Editing an antibody Fv against an SCP orthologue domain

The target is a bacterial SCP orthologue domain-containing protein from Actinospica acidithermotolerans.

Target sequence: MDRKELAAAVRESVRAFAQKVPGRSVELRVPPFVAVQCVEGPRHTRGTPPNIVETDAATWLALADGSLVWADAIADGRVRASGPRSDLSAFLPL

Starting heavy and light variable domains, numbered sequentially along each chain: VH: QVQLQQSGAELVRPGTSVKMSCKAAGYTFTSYDIGWIKQRPGHGLEWIGDISPAFGITNYNEKFKVKATLTADTSSVTAYMQLSSLTSEDSAIYYCTRLAPSEDFYWGQGTLVTVSA VL: DIVMTQSPSSLAMSVGQKVTLSCKSSQSLPDKKNEVVLFAWYQQKPGQSPKMLVYFVSRRASGVPDRFIGSGSGTDFTLTISSVQAEDLADYFCQQYVDDTITFGAGTKLELK

Predicted structure:
């Protein structure tokens, strides 16, 4: 998979996640390609967001297609999740 | 603590090549892309390209894709950039970076390259 | 490619004055639904690597003083220093990261009078 294909796959799946789980309470980041707001709940304002999920492209794609389970990704340190609404397990795979 | 340690300054002749290194520490090397940025004195910053160390996937600025070659070695936790066919226009400070959309975008200390006849 | 045009190229100020730096992109930086705009401001002091001050247009990086205020949308972005301090003497660069390319402005040099 070349870089453009990787970027497209990440952006498309992250945007699909935000459409499936709309909201502004969680900031999902997949460096370096994309960041979205998602998940119902209190909207965070500008400044440090209260709920962050960050992971690399390979981990995100594996979560999205179901080949990696959220709990394992957290246990292995492959996902950085902080804040009380940052557990995305109920919404994955896509 | 994330650290990117770059190799030392280089004084080289026109028409030769130079290869510089960027050793990473304090994070999982395969989880983030490494970017390379050129800065000439009195000029702005120019992005050269980046590499995904896990797969060796590269992305180049069109301006630099003949000039620069990016590689990574996961066993030594080091990214490399080779510049070929050096001219005086290549005299610059070259930074390696750990790319992120957020504040987690980290910079090495820079490698000064001086191309002198 | 997106071109980032900064103004002014240099500026001399007294401590305590308000400074506004401008960065204009050659194309509107799209604010797609629920996406943040990948736009940042950097400070660079002589002999140092650039330091991120603001990311996502207006969000201050950790440890950056409240006097640094980023704003903007579309093609027009600003960095405001509400009350300049002596340690703010530096070059300031804007950066965008759209469509897998990173583009920087040419910079603004801030000097004391």
């Amino acid at each position: 998979m070349d870089r453009k294909e990787l970027a497209a796959a990440v952006r498309e799946s992250v945007r699909a996640f935000a459409q499936k789980v709309p909201g502004r309470s969680v900031e999902l980041r997949v460096p370096p390609f994309v960041a979205v707001q998602c998940v119902e709940g209190p909207r965070h304002t500008r400044g440090t967001p209260p709920n962050i999920v960050e992971t690399d492209a390979a981990t995100w794609l594996a979560l999205a297609d179901g080949s990696l389970v959220w709990a394992d990704a957290i246990a292995d340190g492959r996902v950085r999740a902080s804040g009380p609404r940052s557990d995305l397990s109920a919404f994955l795979p896509l | 603590q994330v650290q990117l340690q770059q190799s030392g300054a280089e004084l080289v002749r026109p028409g030769t090549s130079v290869k510089m290194s960027c050793k990473a520490a304090g994070y999982t090397f395969t989880s983030y892309d490494i970017g390379w940025i050129k800065q000439r004195p009195g000029h702005g910053l120019e992005w050269i390209g980046d590499i995904s160390p896990a797969f060796g996937i590269t992305n180049y600025n069109e301006k630099f894709k003949v000039k620069a070659t990016l590689t990574a070695d996961t066993s030594s936790v080091t990214a490399y950039m080779q510049l070929s066919s050096l001219t005086s226009e290549d005299s610059a400070i070259y930074y390696c970076t750990r790319l992120a959309p957020s504040e987690d975008f980290y910079w090495g200390q820079g490698t000064l390259v001086t191309v002198s006849a | 490619d997106i071109v980032m045009t900064q103004s002014p190229s240099s500026l001399a100020m007294s401590v305590g004055q308000k400074v506004t730096l401008s960065c204009k992109s050659s194309q509107s930086l799209p604010d797609k639904k629920n996406e943040v705009v990948l736009f940042a401001w950097y400070q660079q002091k002589p002999g140092q690597s650039p330091k991120m001050l603001v990311y996502f247009v207006s969000r201050r990086a950790s440890g950056v003083p409240d006097r640094f205020i980023g704003s903007g949308s579309g093609t027009d972005f600003t960095l405001t220093i509400s009350s300049v301090q002596a340690e703010d003497l530096a070059d300031y660069f804007c950066q965008q990261y759209v469509d897998d390319t990173i583009t920087f402005g040419a910079g603004t040099k801030l000097e004391l009078k």

All structures and effects on binding described here come from prediction, and none from laboratory measurement.

1. D to P at heavy position 104 and S to N at light position 58: predicted binding deteriorates versus the parent, meaning the best design so far, here the starting one. Heavy D104, in CDR-H3, forms a salt bridge with target R80 while lying near the like charge of target E54. Light S58, in CDR-L2, has no consistent contact. Proline removes the charge and restricts the loop backbone, either of which could matter, but the mutant has no reliable pose in which to check. Neither edit is kept.

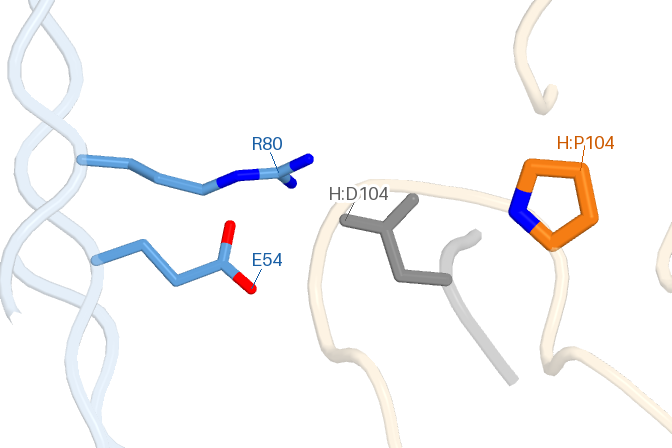
The D to P edit at heavy position 104 near target E54 and R80, with the old side chain gray, the new one orange and target residues blue. Throughout, dashed lines are the polar contacts of just the one model drawn; the discussion ignores those that don't recur across predictions.

2. A to M at heavy position 100 and E to H at light position 35 on the binder: predicted binding is down against the parent. Heavy A100, in CDR-H3, only grazes target P31 and P32. Light E35, in CDR-L1, pairs with target R15 and rests against target V34 and V36. Histidine cannot supply that negative charge, and methionine needs more room than alanine. With the mutant's placement uncertain, both remain possible causes, and the parent stays.

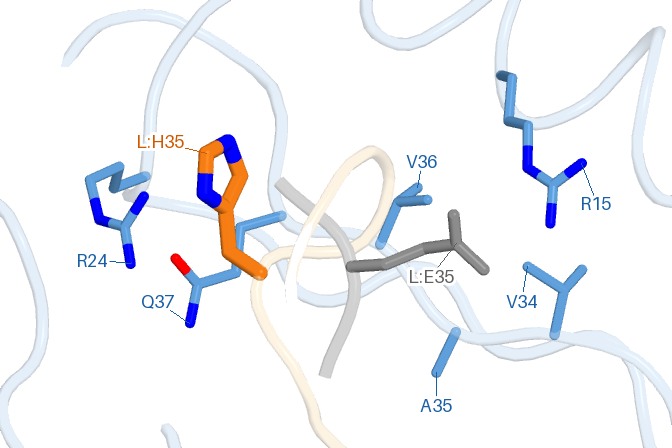
The E to H edit at light position 35, laid onto the earlier design's pose, near target R15, V34 and V36.

3. If the binder undergoes P to M at heavy position 101 and V to K at light position 36, its complex with the target is predicted to form far more readily than the parent's. Heavy P101, in CDR-H3, covers only target P31 and P32, whereas methionine extends along target F33, V34 and A35 as well. A long, flexible, nonpolar side chain plausibly suits this hydrophobic stretch. Light K36, in CDR-L1, keeps valine's backbone hydrogen bond and packing with target A35 and adds packing on target Q37. Heavy S102 loses its contact with target R29. This mutant cannot apportion the gain between the edits, and both pass into the new parent.

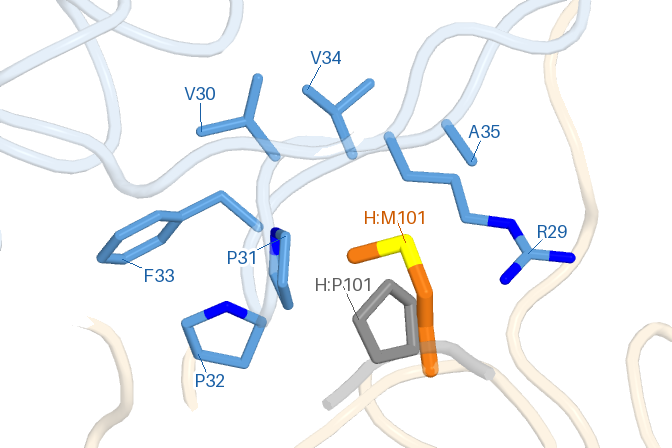
The P to M edit at heavy position 101, with target R29 through A35.

4. After I to L at heavy position 57 and D to K at light position 100, the binder shows a large loss in predicted affinity relative to the parent. Heavy I57, in CDR-H2, lies against target D2 and R3, and light D100, in CDR-L3, forms a salt bridge with target R11. Leucine changes only the branching, while lysine puts a positive charge where an arginine's partner used to be. Repulsion is the likelier explanation, although the edits are not separated and no dependable pose emerges. Both are dropped.

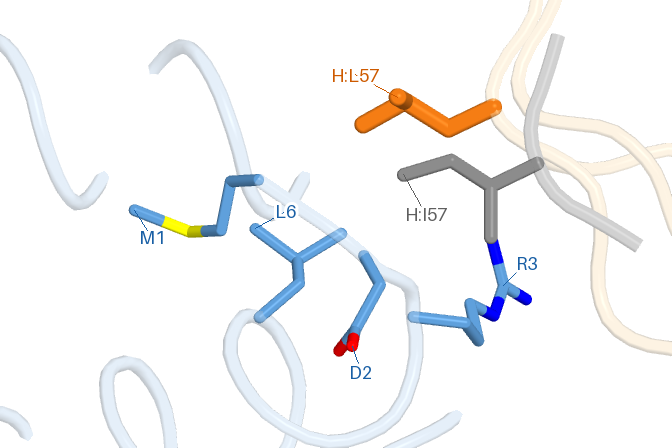
The I to L edit at heavy position 57, near target M1, D2, R3 and L6.

5. The mutant with Y to R at heavy position 32 is predicted to be about as good a binder as the parent. This CDR-H1 tyrosine packs on target P31 and E54 and hydrogen-bonds to target E54 and R80. Arginine retains the P31 contact and makes a salt bridge with E54, but gives up the bond to R80, and heavy S31 loses its hydrogen bond to target D56. The new charge pair seems to offset those losses without exceeding them. The parent keeps its tyrosine.

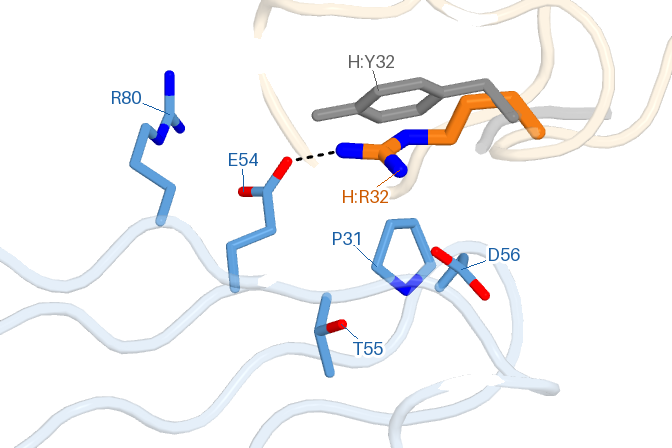
The Y to R edit at heavy position 32, near target P31, E54, D56 and R80.

6. In the mutant with L to I at light position 38, predicted recognition of the target is about equal to the parent's. Leucine, in CDR-L1, just brushes target P32 and F33, and isoleucine is similarly marginal, with a faint added contact to target V34. Heavy S31 loses its contacts with target D56, and heavy Y32 its packing on target P31, at no evident cost. An aliphatic side chain of the same size appears to fit equally well here. Leucine stays.

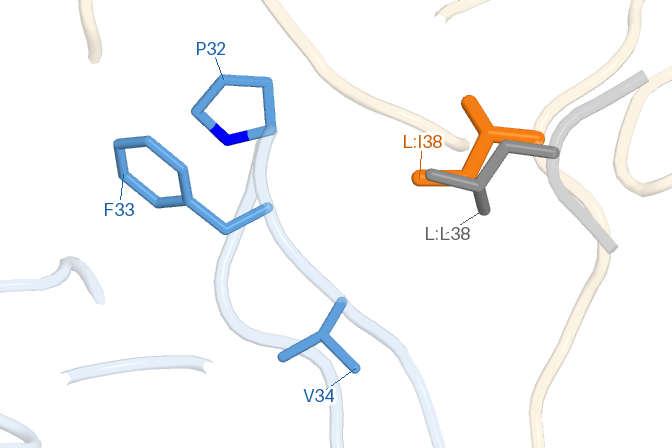
The L to I edit at light position 38, beside target P32, F33 and V34.

7. F to L at heavy position 55 and M to R at heavy position 101: predicted binding deteriorates sharply versus the parent. Heavy F55, in CDR-H2, sits on target L6 and A58, and heavy M101 runs along target P31 through A35. Leucine offers less surface than the ring, and arginine brings a charge to a nonpolar stretch close to target R29. Either could be costly, but the mutant cannot be placed with confidence. The parent is unchanged.

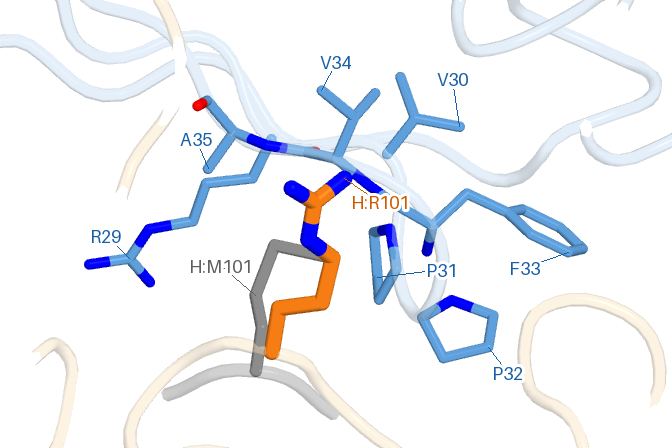
The M to R edit at heavy position 101, laid onto the earlier design's pose, with target R29 through A35.

8. E to L at light position 35 on the binder: predicted binding is down against the parent. The salt bridge to target R15 disappears, and the packing on target V34 and V36 dwindles to glancing contact with V34, A35 and V36. Heavy S31 also loses target D56, and heavy I57 loses target D2. Despite the neighboring valines, a hydrophobic side chain does not replace glutamate. The position probably needs the negative charge, which also fits the histidine result in mutant 2. Glutamate is retained.

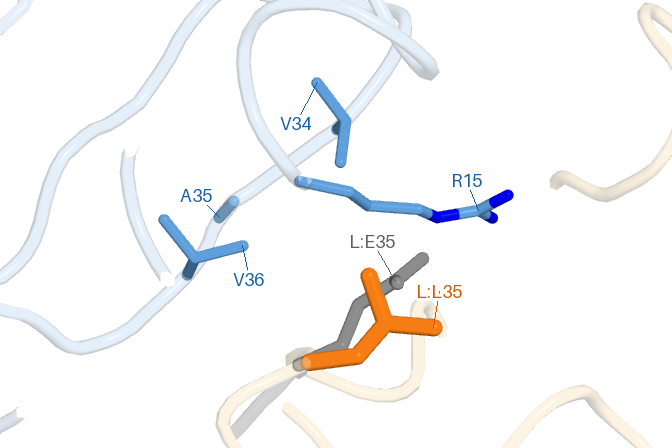
The E to L edit at light position 35, near target R15, V34, A35 and V36.

9. If the binder undergoes F to S at heavy position 55 and K to W at light position 32, the complex is predicted to form far less readily than the parent's. Serine strips away the ring that meets target L6 and A58. Light K32, in CDR-L1, lies against target R15 despite their like charges, and tryptophan removes that repulsion but adds considerable bulk. No trustworthy pose results. Both mutants that replace heavy F55 fare badly, which suggests that the ring matters, though each carries another edit. Neither change goes forward.

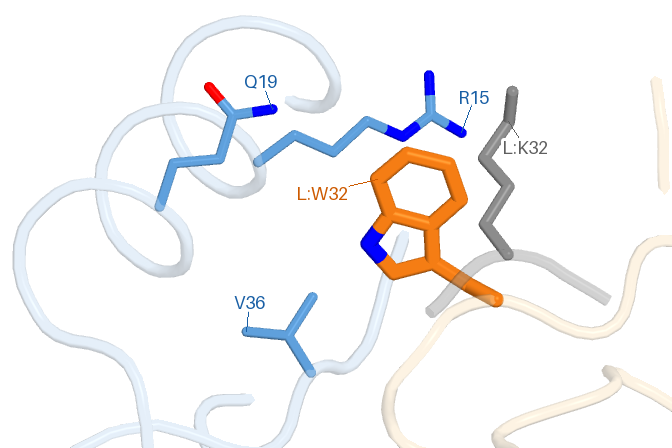
The K to W edit at light position 32, laid onto the earlier design's pose, near target R15, Q19 and V36.

10. After Y to S at light position 97, the binder shows a gain in predicted affinity over the parent. The tyrosine, in CDR-L3, hydrogen-bonds to target R3 and packs on target P32, while serine makes no lasting contact. Heavy S31 also loses its contacts with target D56. Since contacts are only lost, they do not explain the gain, though a smaller residue may let the surrounding loops settle more comfortably. This mutant becomes the parent.

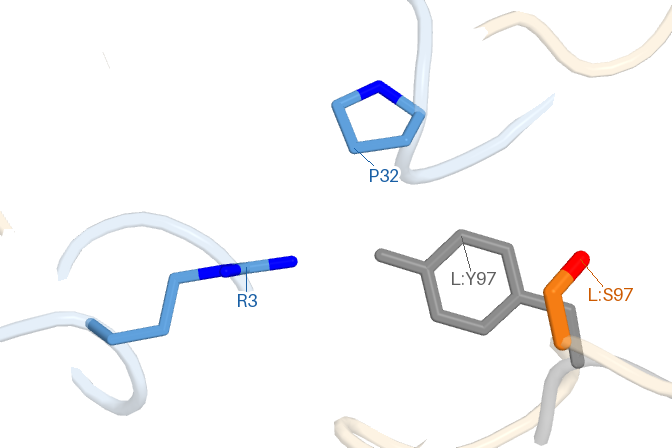
The Y to S edit at light position 97, near target R3 and P32.

11. The mutant with F to D at heavy position 105 and K to E at light position 33 is predicted to be a better binder than the parent. Heavy position 105, in CDR-H3, has no stable contact before or after. Light position 33, in CDR-L1, goes from none to a faint contact with target R24. Elsewhere, heavy M101 leaves target A35 and gains packing and a backbone hydrogen bond with target R29, heavy E103 meets target T48, and heavy D104 is no longer near target E54. Both edits make the binder more negative, which may suit this arginine-rich surface, and CDR-H3 appears to reseat. Neither can be credited alone, and both enter the new parent.

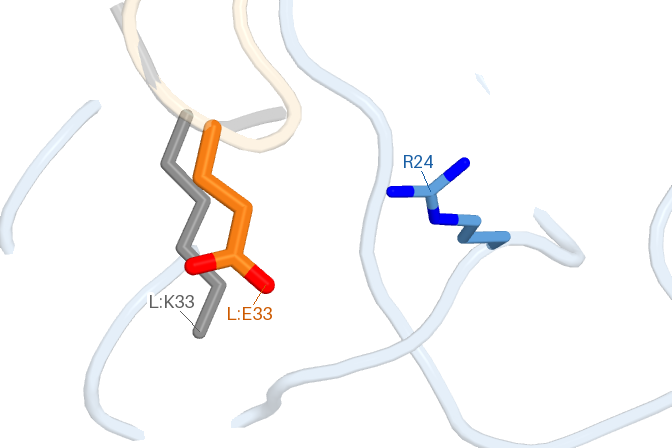
The K to E edit at light position 33, near target R24.

12. In the mutant with L to Y at light position 38, predicted recognition is far poorer than in the parent. Where leucine hardly reaches target P32 and F33, tyrosine packs on both and on V34, and hydrogen-bonds to the V34 backbone. Heavy E103 also gains a salt bridge with target R80. However, heavy D50 loses its salt bridge with target R3, and heavy M101 loses its hold on target R29. Given that isoleucine is tolerated, the larger ring probably makes its contacts by displacing more valuable ones. The edit is dropped.

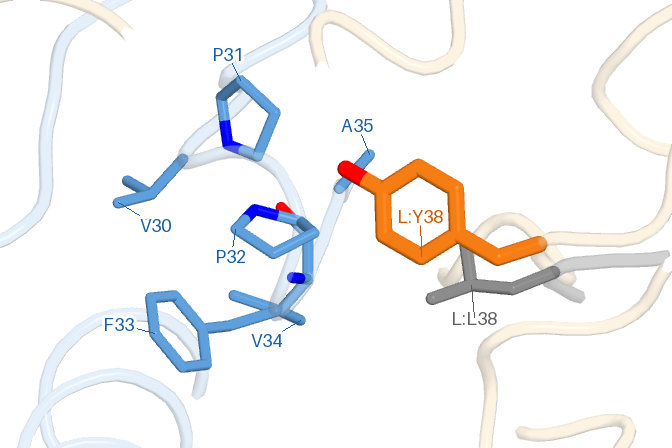
The L to Y edit at light position 38, with target V30 through A35.

13. E to Y at light position 35 and F to A at light position 56: predicted binding deteriorates steeply versus the parent. Tyrosine removes the charge that pairs with target R15, and alanine removes a CDR-L2 ring that rests on target A35. The mutant's pose is too uncertain to read. The outcome agrees with the other replacements of light E35, but the missing phenylalanine may contribute too. The parent stands.

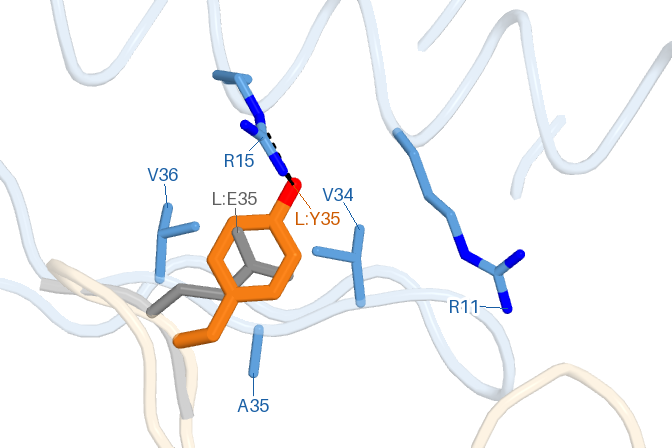
The E to Y edit at light position 35, near target R11, R15, V34 and V36.

14. S to N at heavy position 31 and D to F at light position 100 on the binder: predicted binding is down against the parent. Heavy S31, in CDR-H1, now only skims target D56 and R80, whereas asparagine packs on R80 and hydrogen-bonds to the backbone of target G77. Light F100 trades the salt bridge with target R11 for packing on target K4 and A7, and heavy E103 loses its packing on target T48. As in mutant 4, losing the partner of R11 is a plausible cause, but it is not isolated. Neither edit is kept.

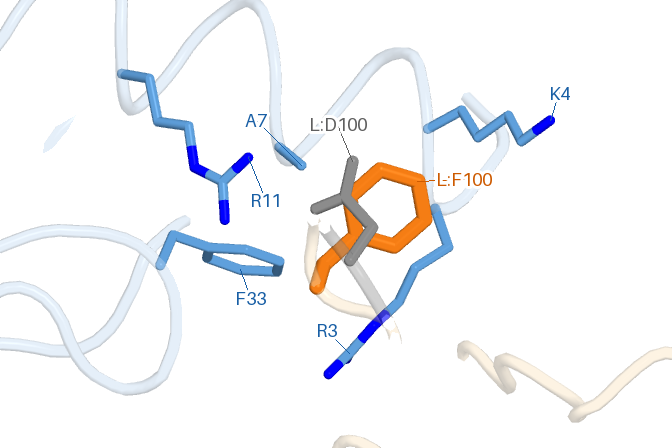
The D to F edit at light position 100, near target K4, A7 and R11.

15. If the binder undergoes F to L at light position 56, the complex is predicted to form much less readily than the parent's. Phenylalanine packs on target A35, but leucine only grazes target E27. Light N34 loses its hydrogen bond to target R24 and its packing on target Q37, and heavy Y32 loses target P31, while heavy M101 gains target V30. Hydrophobicity alone is apparently insufficient, and the ring's size and shape may help position the neighboring loops. This also fits the alanine in mutant 13. Phenylalanine stays.

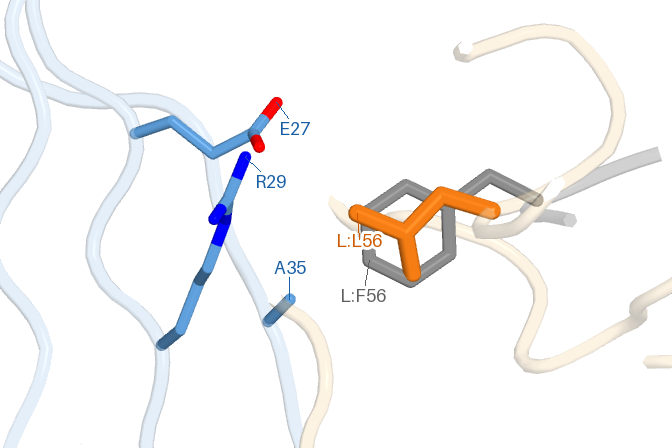
The F to L edit at light position 56, near target E27, R29 and A35.

16. After S to N at heavy position 31 and Y to A at heavy position 32, the binder shows a loss in predicted affinity relative to the parent. Asparagine again reaches the backbone of target G77, but alanine keeps none of tyrosine's contacts with target P31, E54 and R80. Light K36 gains a salt bridge with target E27, and light N34 loses its packing on target Q37. Since arginine is tolerated at heavy position 32, a side chain long enough to reach P31 and E54 may be what counts. Heavy N31 appears only in weaker mutants, however, so it may share the blame. Both edits are dropped.

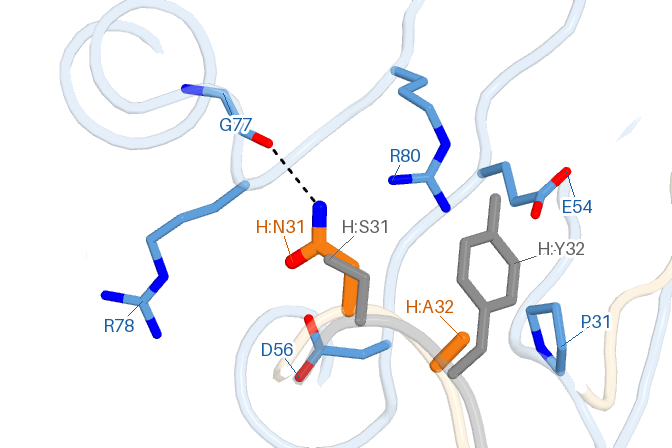
The S to N edit at heavy position 31 and Y to A edit at heavy position 32, near target P31, E54, G77 and R80.

17. The mutant with M to P at heavy position 101 is predicted to be a far worse binder than the parent. Restoring the original proline shrinks the contact to target P31 and P32, giving up F33, V34 and R29. Proline also lacks a backbone NH, and the backbone hydrogen bond to R29 is gone. Heavy E103 exchanges packing on target T48 for a salt bridge with target R80. This single reversal shows that methionine matters in the current parent and suggests that it contributes to the gain in mutant 3. Methionine is retained.

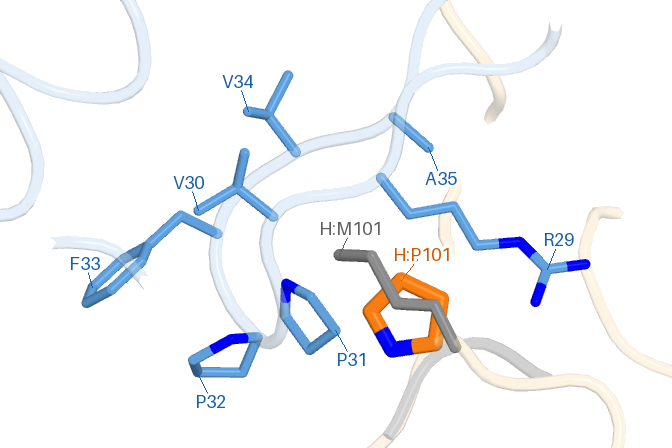
The M to P edit at heavy position 101, with target R29 through A35.

The best design overall is mutant 11, which carries heavy M101 and D105 with light E33, K36 and S97. It is predicted to bind far better than the starting design, and its interface is modelled with confidence.

Final sequences: VH: QVQLQQSGAELVRPGTSVKMSCKAAGYTFTSYDIGWIKQRPGHGLEWIGDISPAFGITNYNEKFKVKATLTADTSSVTAYMQLSSLTSEDSAIYYCTRLAMSEDDYWGQGTLVTVSA VL: DIVMTQSPSSLAMSVGQKVTLSCKSSQSLPDKENEKVLFAWYQQKPGQSPKMLVYFVSRRASGVPDRFIGSGSGTDFTLTISSVQAEDLADYFCQQSVDDTITFGAGTKLELK

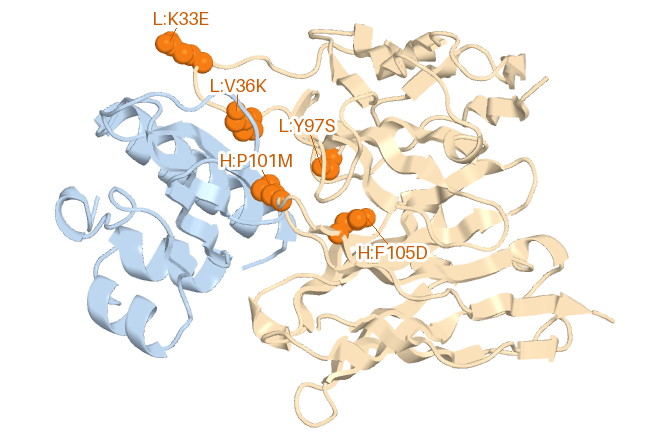
The whole final complex, with the target pale blue, the binder pale orange and side chains that differ from the start as orange spheres.

The predictions favor a binder that covers the target's hydrophobic stretch from P31 to A35 with well-fitted side chains. That means a long, flexible, nonpolar methionine at heavy position 101, supported by heavy L99, and a phenylalanine at light position 56. Light N34 and K36 hold target Q37 and A35 through backbone hydrogen bonds. Heavy position 32 appears to need a long side chain with a polar tip, tyrosine or arginine, for target P31 and E54. Heavy F55 over target A58 is best left aromatic, on less direct evidence.

Around this center, the predictions favor acidic partners for the target's arginines: light E35 for R15, light D100 for R11, and heavy D33 and D50 for R3. Only light E35 is tested by a single edit. Light R59 supplies the opposite pairing, with target E27.

They disfavor removing or reversing those acidic charges, proline and possibly arginine at heavy position 101, and a smaller residue at light position 56. Added contact is not always an advantage: leucine or isoleucine is favored over tyrosine at light position 38, and serine over tyrosine at light position 97, although in both places the tyrosine touches more of the target.